The target was a metallopeptidase family protein from Bacillota. Its site was a mostly helical surface with an adjoining loop, mixing charged and nonpolar side chains. The binder was a 93-residue minibinder. All structures and binding outcomes here were computed, and none was measured.

Target sequence: MMLSIERVNQLLDEAVEDYPPQLLRQLTGGIVLLEDTVPDPDAGAEVYVLGEYCWDGLGRYIRLYYGSFAAVLSQEPEEVWAEELRRTLRHELTHHVEGLAGERSLERRDARQLEAFRSAGAYPPGGAGEEA

Starting binder: SEIEKYLKELDEELKNAKSEEEFIEIAEEAFKKIESSETLEKYLDIILEKVPNEELAFRLLLAFLRIMNRNDYPDYYFNDVLGYFKAKLDKFQ

Here is the predicted structure of the unmutated complex.
């Protein structure tokens, strides 16, 4: 079934409630659900980016792409949407927790370290806060 | 019982850890052995009571998140672990 963006926002709010507020407060740009459909630039047709963790001059934030969820899940029941949303959020928040854990040497402004971070599923919008 | 014996051993290993890195390694090995929600509660109670600050709490959370993500743990397990960390982190306020 096709869930509305409003319903997906409700599922997102429910998923976020499971997280410690201390973690979410340091996510200064928040978690945003965007209408965009984002094809995976490194994959063939029908592969989409569901979310990304961003750390740059605008702060730390997570983008989730409603259009990408819809493209992948339009034929799935709501429970599958909720499960995939939680999995995507969990993946992106793990990158954020790396910073909170004091692992600055792993997230230092080394281009090689930034590339490993991107390979784990996060694409900072310009890398400005870390590498600029 | 057998689980109580393992809990005593875990408690002693954590007390005798010589560094935060060793503490986290001991906790990781214990986490991988958890087979039920009852065991999860008991193991996390022992581990988290020994965590003195938010930085170590987040280091430990990261270690568990990596294990759960790498091994594709179910959502309810992930949610339970987050619940215990939320309760611990609230105590630092």
């Amino acid at each position: 079934m096709m869930l509305s963006i409003e319903r997906v926002n409700q599922l997102l709010d429910e998923a976020v409630e499971d997280y410690p507020p201390q973690l979410l407060r340091q996510l200064t740009g928040g978690i945003v659900l965007l209408e965009d459909t984002v094809p995976d630039p490194d994959a063939g047709a029908e592969v989409y980016v569901l979310g990304e963790y961003c750390w740059d001059g605008l702060g730390r934030y997570i983008r989730l792409y409603y259009g990408s969820f819809a493209a992948v899940l339009s034929q799935e029941p709501e429970e599958v949407w909720a499960e995939e949303l939680r999995r995507t959020l969990r993946h992106e928040l793990t990158h954020h927790v790396e910073g909170l854990a004091g692992e600055r040497s792993l997230e230092r402004r080394d281009a090689r370290q930034l590339e490993a971070f991107r390979s784990a599923g996060a694409y900072p919008p310009g890398g400005a806060g870390e590498e600029a | 019982s057998e689980i109580e014996k393992y809990l005593k051993e875990l408690d002693e290993e954590l007390k005798n850890a010589k560094s935060e890195e060793e503490f986290i390694e001991i906790a990781e090995e214990a986490f991988k052995k958890i087979e039920s929600s009852e065991t999860l509660e008991k193991y996390l109670d022992i581990i988290l009571e020994k965590v003195p600050n938010e930085e170590l709490a987040f280091r430990l959370l990261l270690a568990f998140l990596r294990i759960m993500n790498r091994n594709d743990y179910p959502d309810y397990y992930f949610n339970d672990v987050l619940g215990y960390f939320k309760a611990k982190l609230d105590k630092f306020q």

Initially, the binder's fourth helix laid Phe58, Leu62 and Leu65 against a patch including target Leu23, Val97 and Ala101. Its fifth helix ran from target Arg86 and Arg90 to the stretch between Asp18 and Gln22.

The mutant Leu62Ala/Asn69Asp/Asn79Lys ranked better than the start and was carried forward. In a shifted pose, the smaller Ala62 kept target Val97 and Glu98 but lost Ala101. Asp69 traded hydrogen bonds with target Arg90 and Thr94 for one with His91, while Lys79, on the fifth helix, packed against target Asp18. That charge pairing may have helped, but no mutation was isolated.

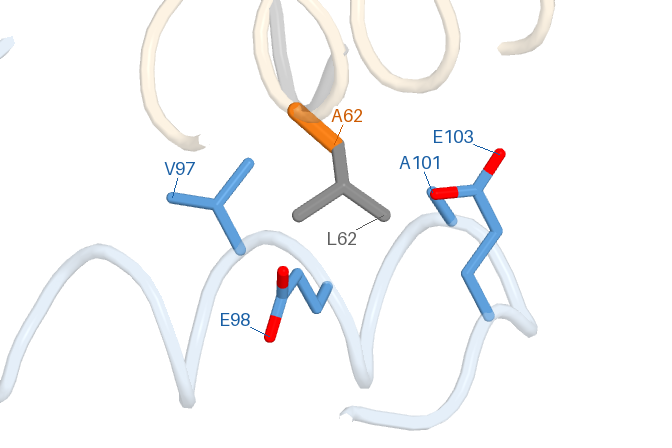
Leu62Ala near target Val97, Glu98 and Ala101, with the old binder laid onto the new pose, the old side chain gray, the new one orange and target residues blue. Throughout, dashed lines are the polar contacts of just the one model drawn; the text goes by what most predictions agree on, which may be fewer bonds.

Asp72Asn/Tyr76Lys/Asp80Lys left predicted binding essentially unchanged and was set aside. Neutralizing binder position 72, in the loop between the two contacting helices, removed its salt bridge to target Arg87. The pose moved, and binder Asp75 came off target Arg86. Positions 76 and 80 had no lasting target contact before or after.

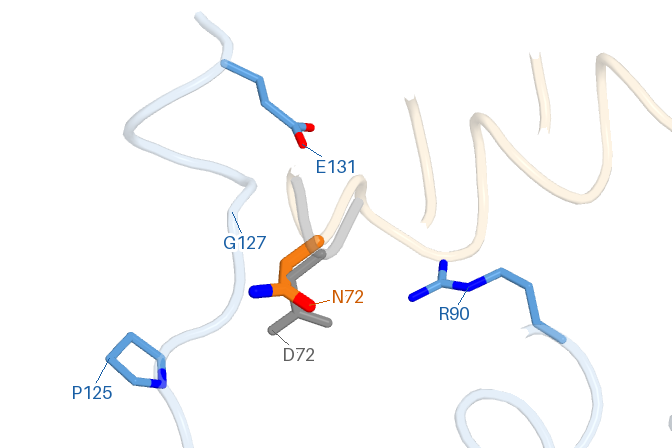
Asp72Asn with target Arg90, Pro125, Gly127 and Glu131, the old binder laid onto the new pose.

Ser37Asp ranked about level with the best design so far and was not kept. Although the pose shifted, neither side chain at this third-helix position engaged the target, so the added charge had no evident partner.

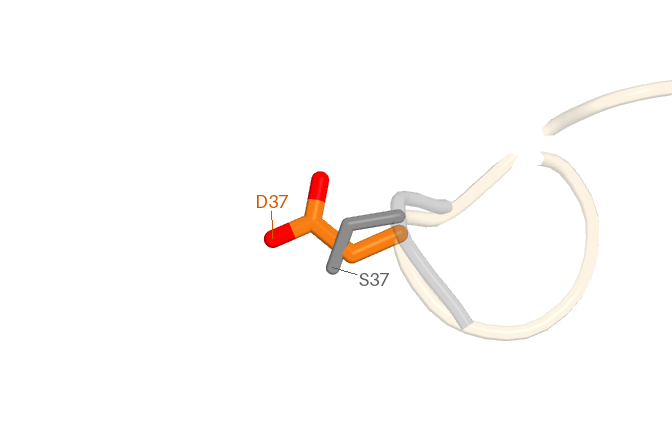
Ser37Asp, with the old binder laid onto the new pose and no target residue close enough to draw.

Phe58Tyr/Asp69Asn was predicted to bind better and became the best design so far. Phe58 had packed against target Gln22 and Leu23. In the new pose, Tyr58 lay against Leu100 and Ala101 and hydrogen-bonded to Gln26. Tyrosine plausibly suited this border between nonpolar and polar surface, but the restored Asn69 also regained its hydrogen bond to target Thr94, so the credit could not be divided.

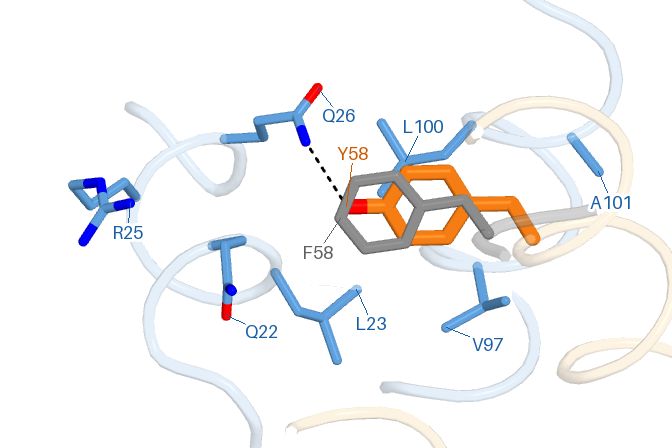
Phe58Tyr among target Gln22, Leu23, Gln26, Leu100 and Ala101.

Ala62Met/Phe78Gln/Leu82Lys was expected to reduce affinity sharply and was dropped. No reliable complex was predicted, leaving no new contacts to inspect. Previously, Ala62 had sat against target Val97 and Glu98, Phe78 against Arg90, and Leu82 against Asp18 and Tyr19. Crowding at position 62 or the loss of two hydrophobic side chains from the fifth helix could have been responsible.

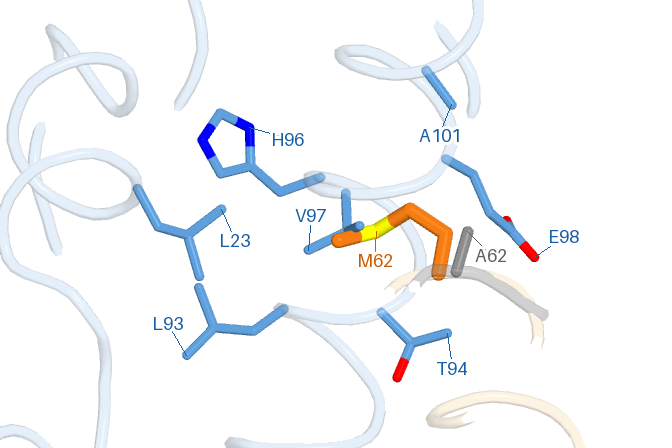
Ala62Met near target Val97, Glu98 and Ala101, the mutant laid onto the earlier design's pose.

With Asp72Asn alone, predicted binding was about the same, and Asp72 stayed. The salt bridge to target Arg87 again disappeared, leaving only a glancing contact, which suggested that this ion pair contributed little.

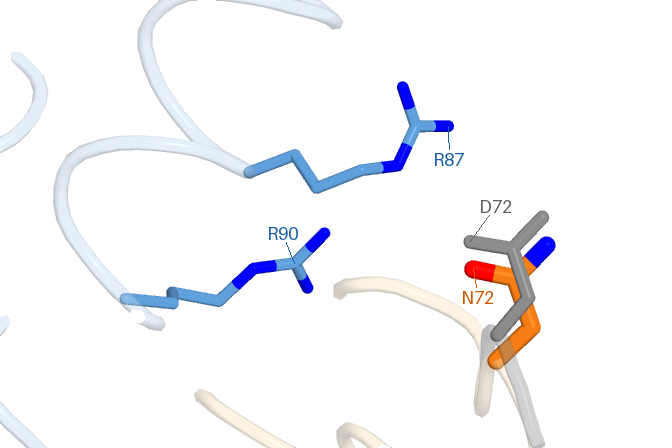
Asp72Asn beside target Arg87 and Arg90.

Phe78Leu improved predicted binding and was adopted. Leucine packed against target Arg90, as phenylalanine had. Elsewhere, binder Glu20 and Glu54 gained salt bridges to target Arg108 and Arg104, respectively, while binder Asp75 lost those to Arg86 and Arg90. The smaller side chain may have let the binder settle differently while still covering the arginine's nonpolar stem.

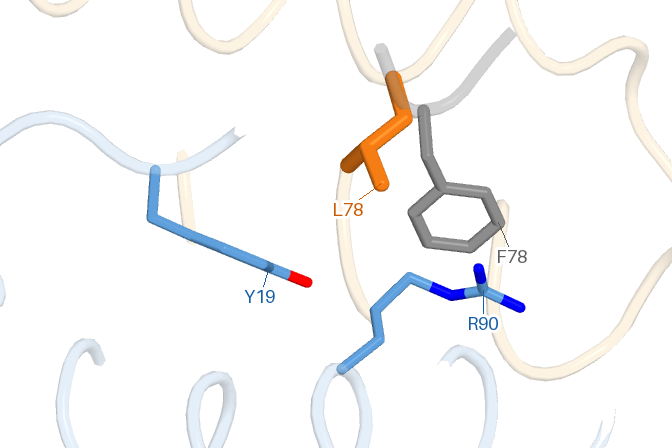
Phe78Leu with target Tyr19 and Arg90.

Lys91Asp made no appreciable difference to the ranking and was left behind. This position near the binder's C-terminus had no persistent target contact with either charge.

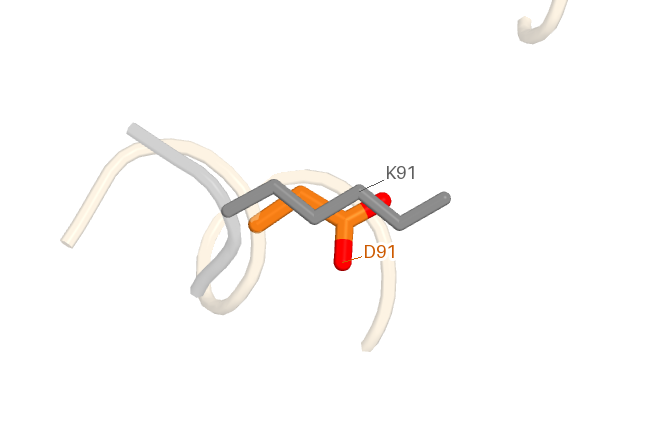
Lys91Asp, with no target residue near enough to show.

Arg59Lys/Asn69Asp/Asp75Glu ranked worse and was discarded. Lys59, on the fourth helix, gained a hydrogen bond to target Ser105, but Asp69 exchanged target Arg90 and Thr94 for His91. The longer Glu75 formed a salt bridge with target Arg86 while approaching the like-charged Asp18. That repulsion may have contributed, as may packing lost by binder Glu54, Tyr58 and Leu65.

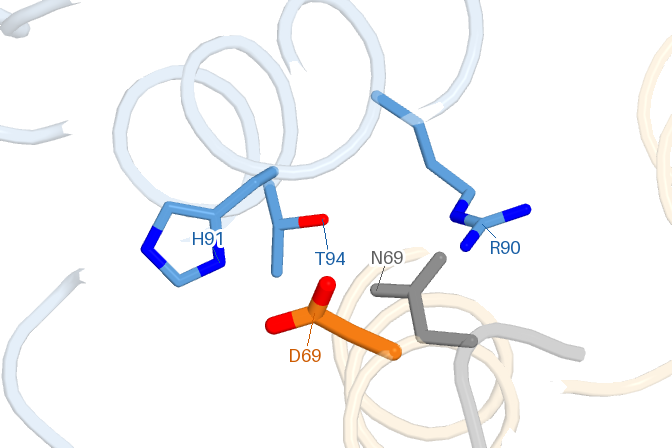
Asn69Asp with target Arg90, His91 and Thr94.

Predicted binding was greatly reduced for Arg59Phe/Ala62Met/Lys79Tyr, which was not retained. No dependable pose emerged. Arg59 had only grazed target Ala101, whereas Ala62 had packed against Glu98 and Lys79 against Asp18. Both mutants carrying Met62 had now lost their pose, hinting at limited room there, though each carried other mutations.

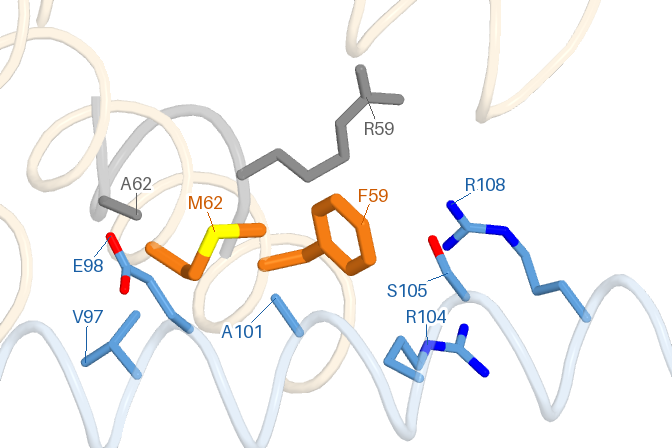
Ala62Met and Arg59Phe near target Val97, Glu98, Ala101 and Ser105.

Asn69Asp by itself was predicted to bind far worse, so Asn69 remained. The amide had hydrogen-bonded to target Arg90 and Thr94. The carboxylate instead made a salt bridge with Arg90 and a hydrogen bond with His91, and the distant bridge from binder Glu20 to target Arg108 vanished. These contacts did not readily explain so large a drop, especially as Asp69 had been part of an earlier improvement.

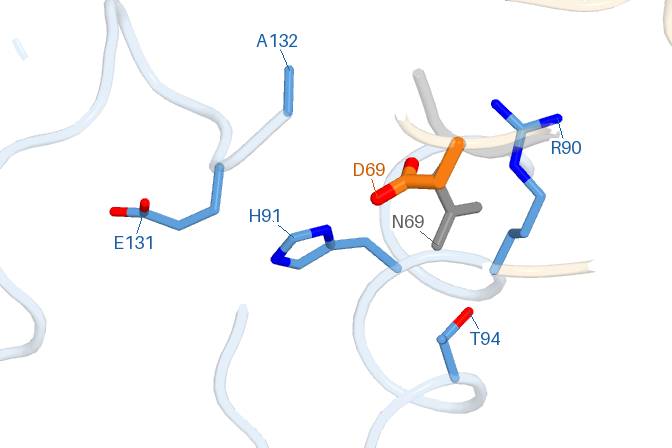
Asn69Asp near target Arg90, His91, Thr94 and Glu131.

Leu89Phe neither raised nor lowered expected affinity appreciably and was not taken up. Near the end of the fifth helix, the ring packed against target Gln22, which leucine had only brushed, but the extra contact brought no evident benefit.

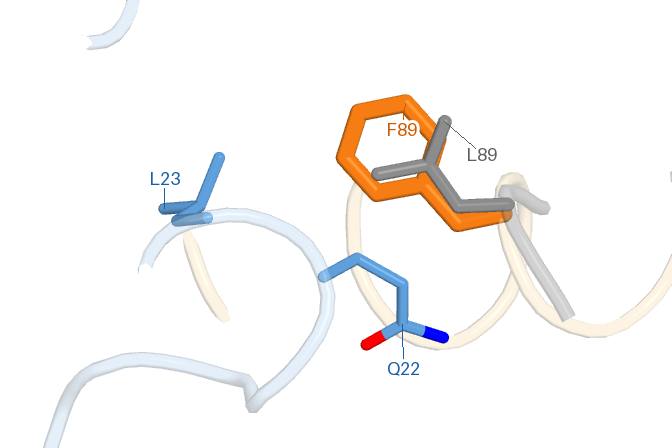
Leu89Phe beside target Gln22 and Leu23.

Glu55Asp/Leu61Phe/Leu89Asp was expected to hurt binding substantially and was abandoned. On the fourth helix, Glu55 had packed against target Arg104, hydrogen-bonded to Ser105 and paired with Arg108. The shorter Asp55 scarcely reached Arg104, a plausible cost. Phe61 added target Leu23 to its Val97 contact, while binder Tyr58 lost Val97. Asp89, like the leucine before it, only skimmed target Gln22.

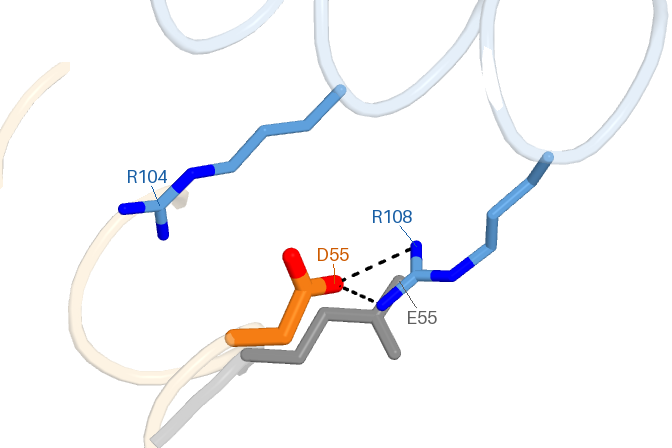
Glu55Asp with target Arg104 and Arg108, the old binder laid onto the new pose.

Ala62Ser/Lys79His/Leu89Glu ranked far worse and also went no further. Ser62 still packed against target Glu98 and Glu89 now lay against Gln22, but His79 almost lost Asp18, and binder Tyr58 came off Val97. Weaker charge pairing at position 79, or polar groups replacing nonpolar ones at 62 and 89, might have caused the decline.

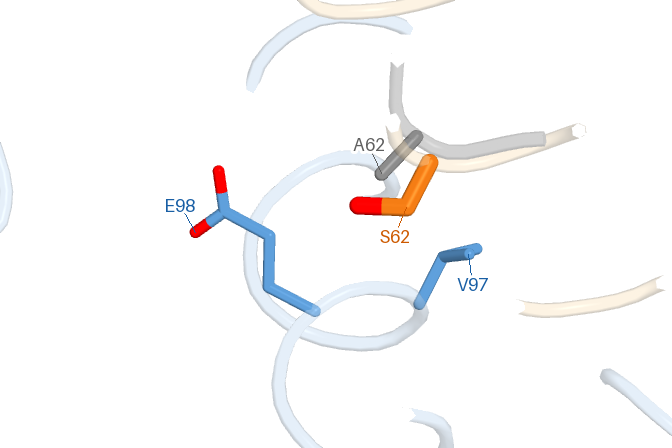
Ala62Ser against target Val97 and Glu98.

For Leu65Met/Leu89Phe, predicted binding held steady, and the best design so far stood. Met65, on the fourth helix, kept target Thr94 and Val97 and swapped Arg90 for Leu93, while Phe89 again covered Gln22. Binder Glu54 and Tyr58 lost some packing, but these hydrophobic replacements appeared tolerated.

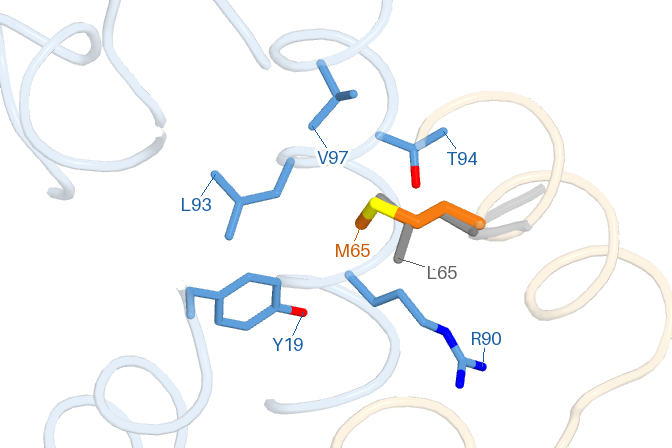
Leu65Met among target Arg90, Leu93, Thr94 and Val97.

Glu20Ile/Leu61Ala/Asn69Asp was expected to enhance affinity and became the best design so far. Ile20, on the second helix, gave up the salt bridge to target Arg108, and Ala61 largely withdrew from Val97. Asp69 paired with target Arg90 and both hydrogen-bonded to and packed against His91. Binder Asp72 also gained a bridge to Arg90, and Tyr58 a hydrogen bond to target Arg25. Since Asn69Asp alone had ranked far worse, one or both companions evidently changed the balance. Perhaps trimming position 61 let the helix seat differently.

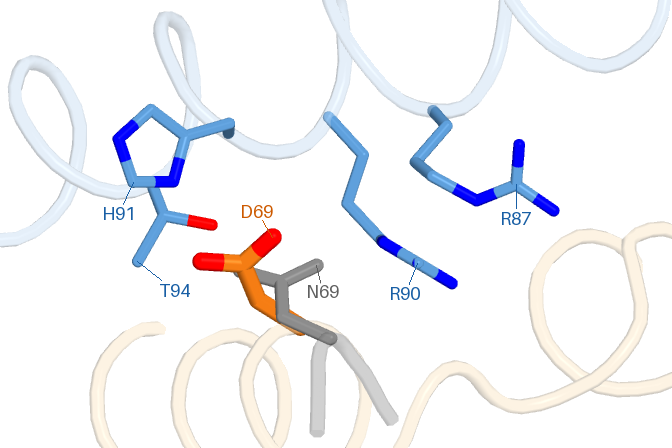
Asn69Asp with target Arg87, Arg90, His91 and Thr94.

Met68Gln/Leu89His/Asp90Ser greatly reduced predicted binding and was rejected. Gln68, late in the fourth helix, packed more closely against target Arg90 than methionine had. However, His89 kept target Gln22 while losing Leu23, and Ser90 lacked aspartate's hydrogen bond to Gln22. Binder Ala62, Asp69 and Asp72 also lost packing, suggesting a loosening across the interface that could not be traced to one mutation.

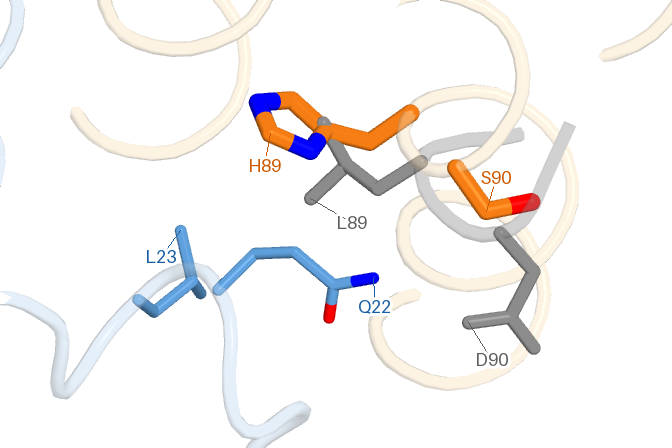
Leu89His and Asp90Ser near target Gln22 and Leu23.

The best design overall carried Glu20Ile/Phe58Tyr/Leu61Ala/Leu62Ala/Asn69Asp/Phe78Leu/Asn79Lys. It ranked far better than the start and had a confidently predicted interface.

Final binder: SEIEKYLKELDEELKNAKSIEEFIEIAEEAFKKIESSETLEKYLDIILEKVPNEELAYRLAAAFLRIMDRNDYPDYYLKDVLGYFKAKLDKFQ

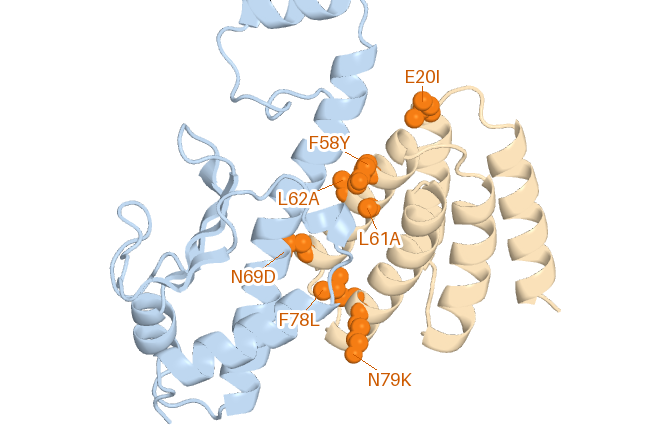
The final complex, with the target pale blue, the binder pale orange and side chains that differ from the start as orange spheres.

The predictions favored a fourth helix with tyrosine at 58, packing against target Leu23, Leu100 and Ala101 and hydrogen-bonding to Arg25 and the Gln22 backbone. Near target Val97, they favored alanine at 61 and 62, though only tested in combinations, and leucine or methionine at 65. Complementary charges surrounded this patch: binder Glu54 met target Arg104, Glu55 met Arg108, and Arg66 met Glu98. Binder Asp69 suited target Arg90 and His91 only in some backgrounds, while the charge on Asp72 was dispensable when tested.

On the binder's fifth helix, leucine at 78 against target Arg90 was the only single mutation that ranked better. The preferred design also had Lys79 beside target Asp18, Leu82 over Tyr19 and Pro20, and hydrophobic Leu89 with hydrogen-bonding Asp90 at Gln22. The predictions argued against methionine at 62, a shortened acid at 55, and polar replacements at 78, 82 or 89, although all these warnings came from combined mutations. Charge changes away from the interface offered no predicted gain.